The surface we are looking at belongs to a carrier domain-containing protein from Actinomycetes. It is a patch of short helices and connecting loops, where exposed hydrophobic side chains lie among charged ones, and an antibody Fv covers it with loops from both chains. The structures and binding effects you will meet here are all computed, not measured.

Here is the target: MTTTDSIRKYLEDRFLFEFDDSITPDTDLFKAGVIDSFGYVRMMKFLESEFSVKITSEDILTNVFVSLNAIDGFVQKKISAS

And here is the starting Fv: VH: QVQLQESGPGLVKPSETLSLTCTVSGFSHKRIVIHWVRQAPGKGLEWLGVIARDGETAYNTPFTSRLTISVDTSKNQFSLKLSSVTAADTAVYYCARELGYALPHWGQGTLVTVSS VL: EIVLTQSPDFQSVTPKEKVTITCRASQSISYLLHWYQQKPDQSPKLLIKHADELESGIPSRFSGSGSGTDFTLTINSLEAEDAATYYCQQPILVLATFGQGTKLEIK

Predicted complex (target, then binder):
Amino acid sequence: MTTTDSIRKYLEDRFLFEFDDSITPDTDLFKAGVIDSFGYVRMMKFLESEFSVKITSEDILTNVFVSLNAIDGFVQKKISAS
Amino acid sequence: QVQLQESGPGLVKPSETLSLTCTVSGFSHKRIVIHWVRQAPGKGLEWLGVIARDGETAYNTPFTSRLTISVDTSKNQFSLKLSSVTAADTAVYYCARELGYALPHWGQGTLVTVSS
Amino acid sequence: EIVLTQSPDFQSVTPKEKVTITCRASQSISYLLHWYQQKPDQSPKLLIKHADELESGIPSRFSGSGSGTDFTLTINSLEAEDAATYYCQQPILVLATFGQGTKLEIK
């Protein structure tokens, strides 16, 4: 299962939606109302555990992870740097 | 048309527990995140805590020992309990629903006075 | 913890004037800042979300700008009904915080 597939499945399961023509991998999930403030924190913990990466407060403040593709790009960068 | 209504006693004695209920109508349970905010007379807004639809909570640090927020999603009812109250807890208490990280829907607020 | 500091605390203003209120965050919060209006004895009302998105039903004389740490609420051509207290708010890491408020009074 790819990194993208794992993140997509998590988002769909946690927030009870499916990616489709209206909610795409580039959709801003906060502006779309798909994800909430608790969902953001839980997603960060999921990413740390699933991909064995560390996400700091500085990472969060400098990288606003608003879409599936943005989250995936951040995770790929973290995996590569470790 | 989301509507929120706070309810509870208007007067609470010092050292007792303040208990409030927020009843929410006009939307489904699936994406309910409720914040509690209070405002002392003549003062600014003070965030107390938040609850997600699955019962997970977070509290503002000064309140972690005294504050309990809970939910009954089958009734769309959210509860706040603040223990060991003093006169400093006198405030208008609001519940507000989160959408897109913002708080577009607020209850009317309910005044709670802590007095002997 | 993220602290929001508003300026000014209080301003006496004249109708038709342009009014600018600022909010400074102690750390970068990207665009995740909202503005609320509260009139006496009323609940807060959302004006601007995500720094610059006008909420539905809010008059176009209100606008927001900024990102990172420095944010501005602007009222272009103030009306008497805009006498209120204005709050900025950030929701980062679930621990929402409000600025201390800016009170506008009409002269």

Antibody residues carry H: or L: for the heavy or light chain, numbered sequentially along each, and residues without a prefix are the target's. At the outset, the heavy chain lies over D36, S37, F38 and R42, while the light chain reaches K31, I60, L61 and V64. Each variant is made from, and compared with, the best design so far, which we will call the template.

## Variant 1

The thing to know about H:R53->K/H:T57->I is that it leaves the predicted interaction about where it was. Both positions are in heavy CDR2. Neither arginine nor lysine at H:53 keeps a contact with the target, and isoleucine at H:57 only grazes F38, as threonine did. Elsewhere, H:R31 loses hydrogen bonds to the backbone of F15 and V34, and H:A58 leaves F38, at no apparent cost. We keep the starting design.

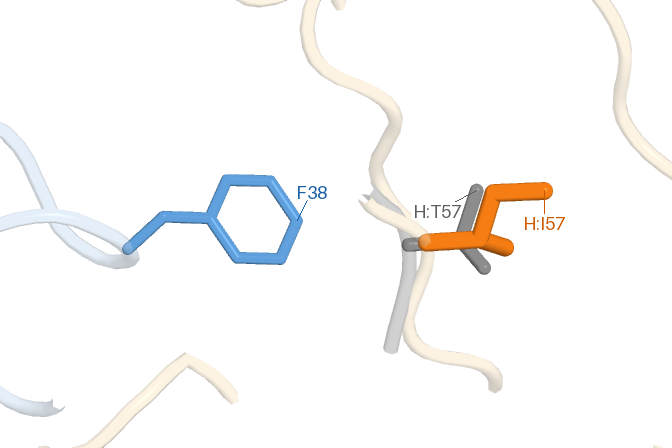
H:T57->I beside F38, with the old side chain in gray, the new one in orange and the target's residues in blue. Dashes in these pictures mark polar contacts in a single prediction; the description keeps to bonds found in a majority of the models.

## Variant 2

Make the mutant H:V33->K/L:S30->L, and predicted binding is greatly diminished. In the template, H:V33 in heavy CDR1 rests against D36, and L:S30 in light CDR1 against V64. The variant cannot be placed reliably on the target, so we have no new contacts to read. Lysine near an aspartate sounds attractive, but it may be too long for the valine's space. Either substitution could be responsible, and both are dropped.

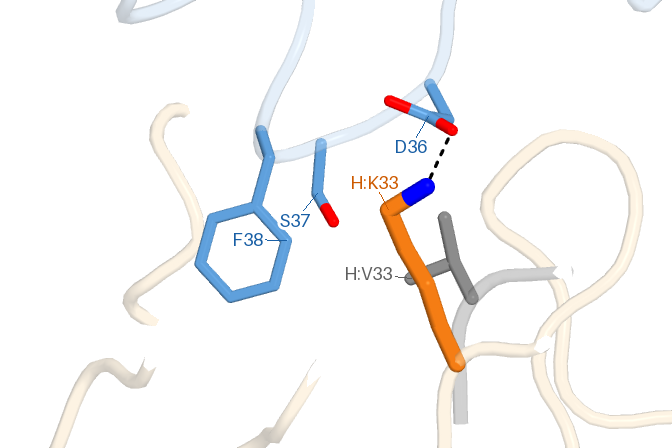
H:V33->K, shown with D36, S37 and F38 of the target.

## Variant 3

For H:R53->L/H:L99->H, modelled binding is steady. Position H:53 still finds no lasting partner, and histidine at H:99, in heavy CDR3, brushes G33 just as leucine did. These side chains probably engage the target too little for their chemistry to matter much. The template stays.

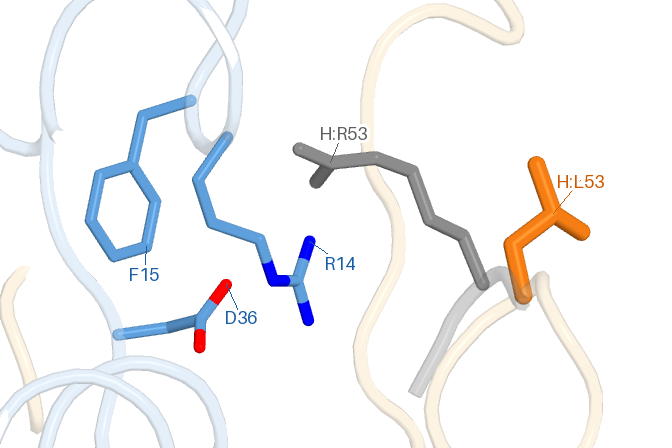
H:R53->L, shown with the target's R14, F15 and D36.

## Variant 4

The summary for H:H35->T/H:E56->F is a large predicted setback. H:H35, at the end of heavy CDR1, had only skimmed S37, whereas H:E56 in heavy CDR2 lay against F38 and formed a salt bridge with R42. No trustworthy arrangement of the new complex emerges. Phenylalanine cannot replace that charge pairing, which is one plausible cause, although the histidine might also help support the loops. Neither substitution is kept.

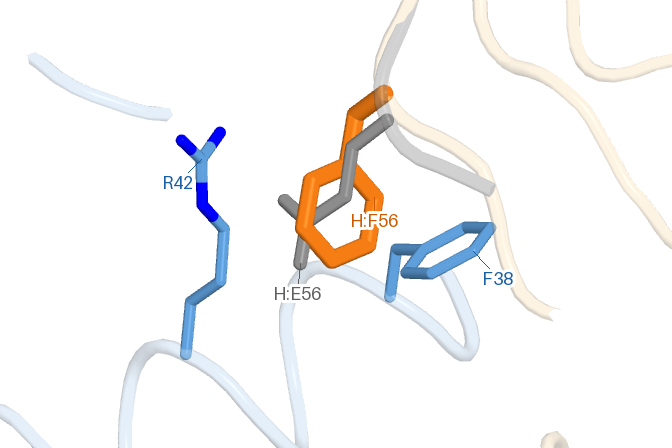
H:E56->F near F38 and R42, with the variant laid onto the template's pose.

## Variant 5

With H:S28->I/L:P91->N, the computed hold on the target tightens. Neither serine nor isoleucine at H:28, in heavy CDR1, settles against the target, and position L:91 in light CDR3 just grazes S37 before and after. The differences appear elsewhere: L:L32 now meets F30, while H:V33 leaves D36, H:A58 leaves F38, and H:R31 loses its hydrogen bond to the F15 backbone.

Replacing a proline may let the loop settle differently, but the contacts offer no clear explanation, and we cannot divide the credit. Both substitutions enter the template.

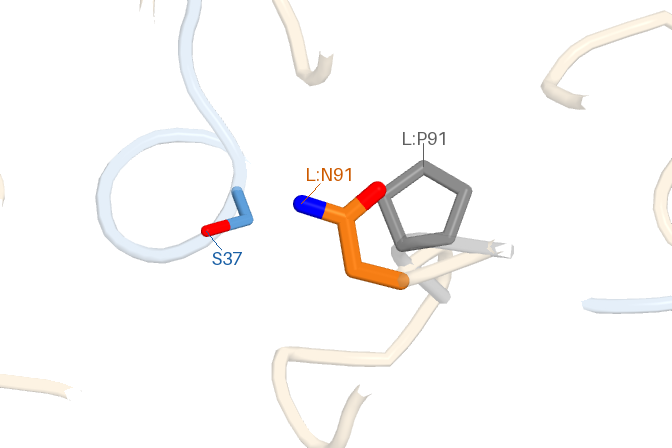
L:P91->N beside the target's S37.

## Variant 6

L:S28->R likely leaves complex formation unaffected, according to the prediction. This light CDR1 serine lightly touched L61, and the longer arginine brushes T62 as well. H:K30 also comes to rest on L16. An arginine at the rim can stay mostly in water, which may be why it changes so little. It is not carried forward.

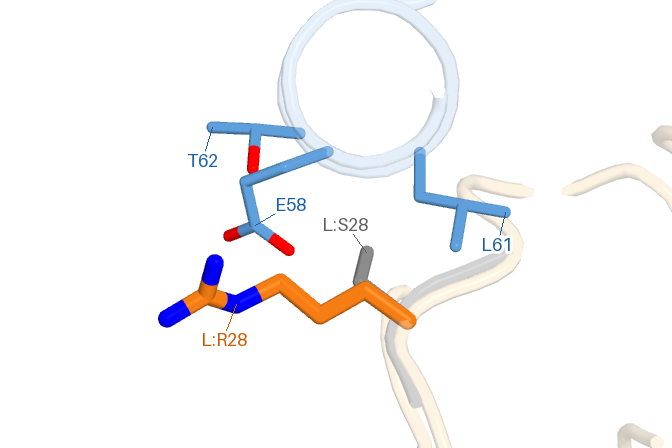
L:S28->R, shown with the target's E58, L61 and T62.

## Variant 7

What to know about H:T57->L/H:E98->Y is that it greatly weakens the modelled interaction. Position H:57 still only skims F38. In heavy CDR3, H:E98 was hydrogen-bonded to both the backbone and the side chain of S37, despite sitting near the like charge of D36. Tyrosine removes that repulsion, leans on D36 and keeps a backbone bond, but gives up the bond to the serine hydroxyl.

H:R31 also loses F15 and V34, and H:V33 loses F38, though L:E53 gains a salt bridge to K31. Since H:57 tolerated isoleucine earlier, suspicion falls on the bulky tyrosine, without proof. We keep the template.

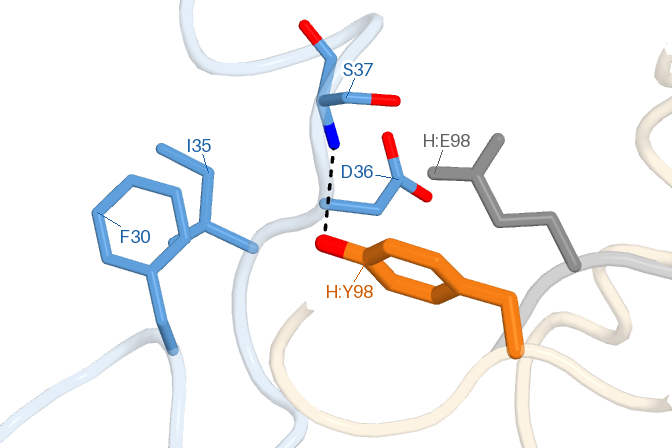
H:E98->Y among the target's F30, I35, D36 and S37.

## Variant 8

In the mutant H:R31->G/L:L93->K, predicted binding is diminished. H:R31 in heavy CDR1 lay on F15, hydrogen-bonded to the V34 backbone and paired with the charge of D36; glycine hardly reaches D36. In light CDR3, L:L93 covered I60 and L61, while lysine keeps L61 and trades I60 for a hydrogen bond to S57. H:K30 picks up L16. The lost salt bridge and the thinner hydrophobic cover could each contribute, and both substitutions are left behind.

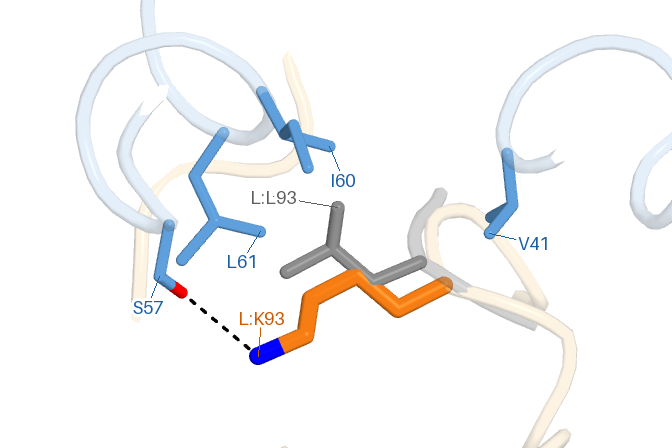
L:L93->K, shown with the target's V41, S57, I60 and L61.

## Variant 9

For H:E56->W, expected binding to the target is lower. Here we see this position changed on its own. Tryptophan lies against F38, as glutamate did, but the salt bridge to R42 is gone. The natural inference is that the negative charge is worth more here than a large aromatic surface. Glutamate stays.

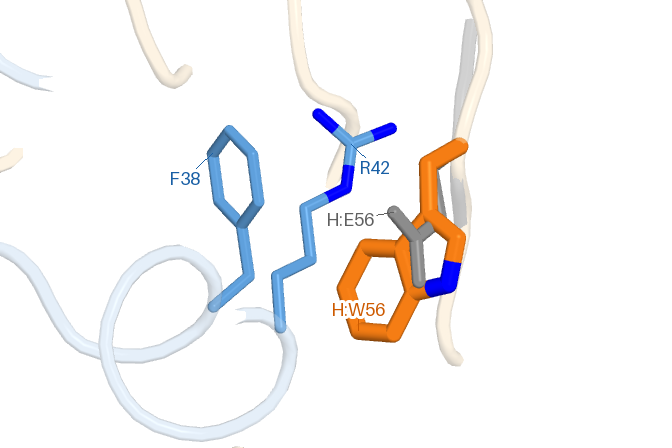
H:E56->W beside the target's F38 and R42.

## Variant 10

In summary, H:Y101->N is a predicted improvement. The tyrosine in heavy CDR3 pressed against F30, D36 and S37, and asparagine keeps only F30. H:V33 regains D36, while H:R31 loses its bond to the V34 backbone and L:Y31 loses V66. Notice that the contacts alone would not suggest this result. Perhaps a small polar side chain relieves crowding around D36 and S37. H:N101 joins the template.

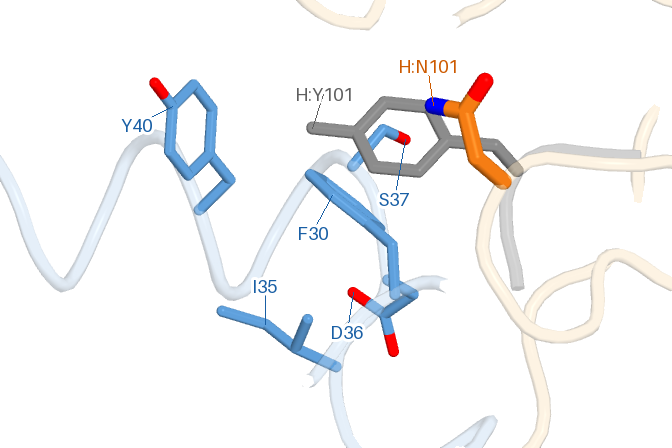
H:Y101->N, shown with the target's F30, D36, S37 and Y40.

## Variant 11

With L:I29->V/L:L95->K, the binder's modelled grip tightens. Valine at L:29, in light CDR1, just reaches L61, where isoleucine had no lasting contact. Position L:95 in light CDR3 has no steady partner either way. Nearby, however, L:Y31 and L:L32 both settle onto V64. That suggests an indirect effect, with light CDR1 seated better on a hydrophobic patch, though we cannot say which substitution brings it about. Both go into the template.

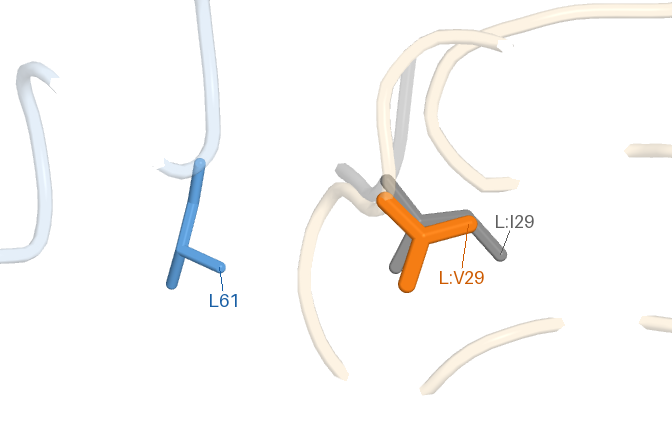
L:I29->V near the target's L61.

## Variant 12

H:E56->Q/L:H50->V is predicted to disfavor complex formation. Glutamine preserves the shape of H:E56 and its contact with F38, but offers R42 a neutral hydrogen bond in place of a salt bridge. In light CDR2, valine touches K31 as histidine did. Around that lysine, L:D52 gains a salt bridge and L:E53 a contact, while L:Y31 lets go. The result fits a need for charge at H:56, although the valine may share the blame. Neither is adopted.

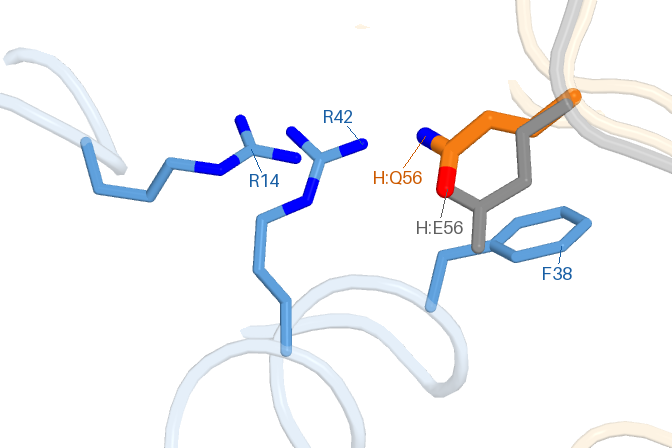
H:E56->Q, shown with the target's R14, F38 and R42.

## Variant 13

The thing to know about H:V33->Y/H:E56->S is that it sharply weakens the computed interaction. Tyrosine retains the valine's contacts with D36 and F38 and adds a hydrogen bond to D36. Serine stays on F38 but reduces the R42 salt bridge to a hydrogen bond. Further off, H:R31 engages F15 and L:Y31 slips from V64. The missing charge probably hurts again, and a large ring at H:33 may nudge the Fv out of position. The template stands.

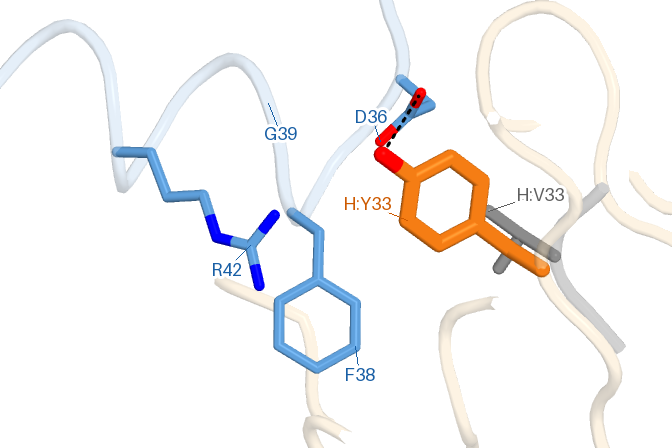
H:V33->Y among the target's D36, F38, G39 and R42.

## Variant 14

Take the mutant H:V50->I/L:H50->E, and expected binding is much diminished. Isoleucine in heavy CDR2 still meets F38, but H:V33 no longer does, so the extra bulk may disturb the fit around that ring. Glutamate at L:50 keeps the histidine's contact with K31, bonds to its backbone and reaches F30, and L:I92 gains I60. However, the new negative charge sits close to D28. Repulsion, crowding or both could outweigh the gains, and we keep neither substitution.

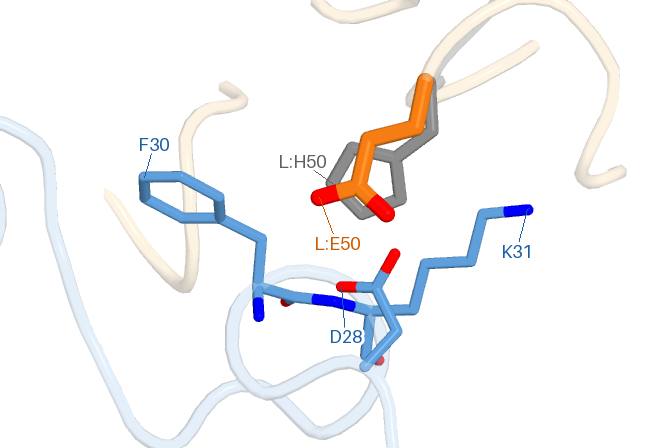
L:H50->E, shown with the target's D28, F30 and K31.

## Variant 15

For L:I92->R, predicted binding is far lower. This light CDR3 isoleucine nestled against L61 and V64. Arginine instead hydrogen-bonds to the backbone of I60, L61 and N63. Meanwhile L:Y31 loses V64 and L:S28 loses its bond to the L61 backbone, despite new contacts elsewhere with G33, F15 and Y40. Taking a charge out of water is costly, and these hydrogen bonds apparently cannot repay both that and the lost hydrophobic fit. Isoleucine stays.

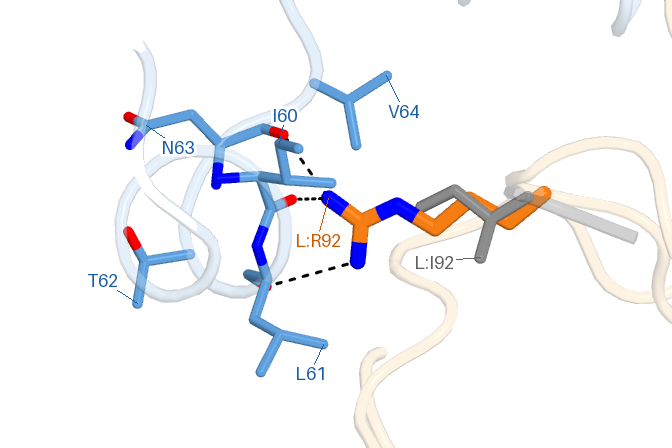
L:I92->R along the target's stretch from I60 to V64.

## Variant 16

The summary for H:H29->L is a neutral change in the prediction. Neither side chain at this heavy CDR1 position holds a contact with the target, which probably explains the indifference. H:R31 comes to lie on F15 without evident benefit, and the template is unchanged.

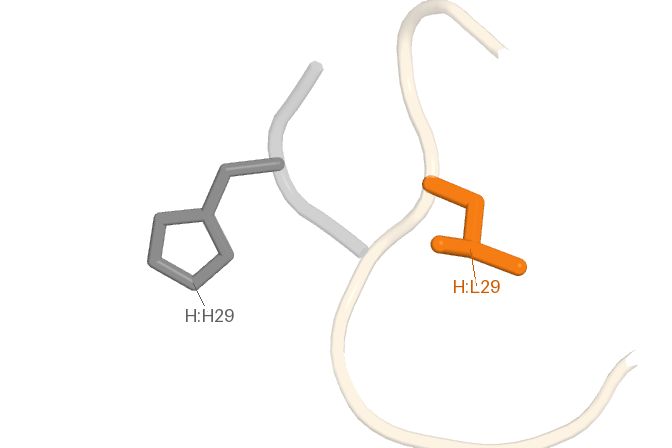
H:H29->L, with the old binder laid onto the new pose and no target residue close enough to draw.

## Variant 17

With L:Y31->V, the modelled hold on the target loosens greatly. The light CDR1 tyrosine hydrogen-bonded to D28 while lying against K31 and V64, and valine maintains none of this. L:H50 gains F30 and L:E53 gains K31, but across the interface H:D54 loses its salt bridge to R42. Tyrosine seems to suit this spot because it combines reach, a flat surface and a polar tip. We keep it.

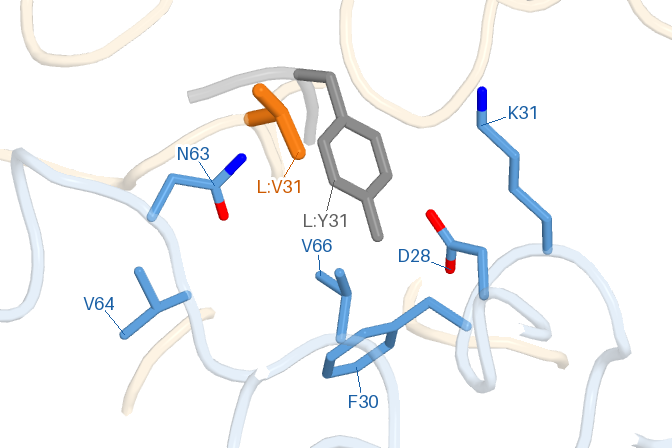
L:Y31->V, shown with target residues including D28, K31 and V64.

## What the target asks for

The best design is variant 11, which carries H:S28->I/H:Y101->N/L:I29->V/L:P91->N/L:L95->K. It is predicted to bind far better than the starting Fv, and its interface is modelled with confidence.

Here is its sequence: VH: QVQLQESGPGLVKPSETLSLTCTVSGFIHKRIVIHWVRQAPGKGLEWLGVIARDGETAYNTPFTSRLTISVDTSKNQFSLKLSSVTAADTAVYYCARELGNALPHWGQGTLVTVSS VL: EIVLTQSPDFQSVTPKEKVTITCRASQSVSYLLHWYQQKPDQSPKLLIKHADELESGIPSRFSGSGSGTDFTLTINSLEAEDAATYYCQQNILVKATFGQGTKLEIK

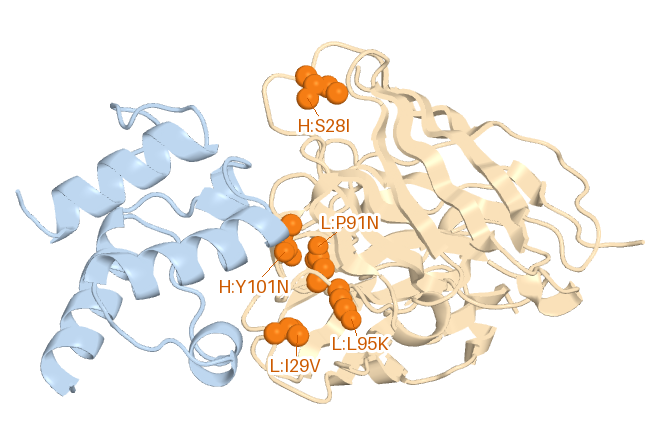
The whole final complex, with the target in pale blue, the binder in pale orange and the side chains that differ from the start as orange spheres.

On the heavy side, the predictions favor compact hydrophobic residues around F38, namely H:V33, H:V50 and H:A52, joined by L:V94. They favor acids facing R42, at H:D54 and especially H:E56, where every variant lacking the charge fares worse. H:E98 bonding to S37 and H:R31 pairing with D36 also look worth keeping, although that evidence, like the evidence for the heavy-chain valines, comes from paired substitutions. At H:101, against F30, the smaller asparagine is preferred to tyrosine.

On the light side, they favor hydrophobic cover for I60, L61 and V64 from L:I92, L:L93 and L:L32, with a tyrosine at L:31 spanning D28, K31 and V64. Positions with little direct contact are often indifferent, yet some deserve exploring, since they may influence how the loops sit.

The predictions argue against arginine at L:92, a short side chain at L:31 and a neutral one at H:56. More tentatively, they discourage extra bulk at H:33, H:50 or H:98, and an acid at L:50 beside D28. On this surface, they favor preserving hydrophobic fit and matched charges over trading them for new hydrogen bonds.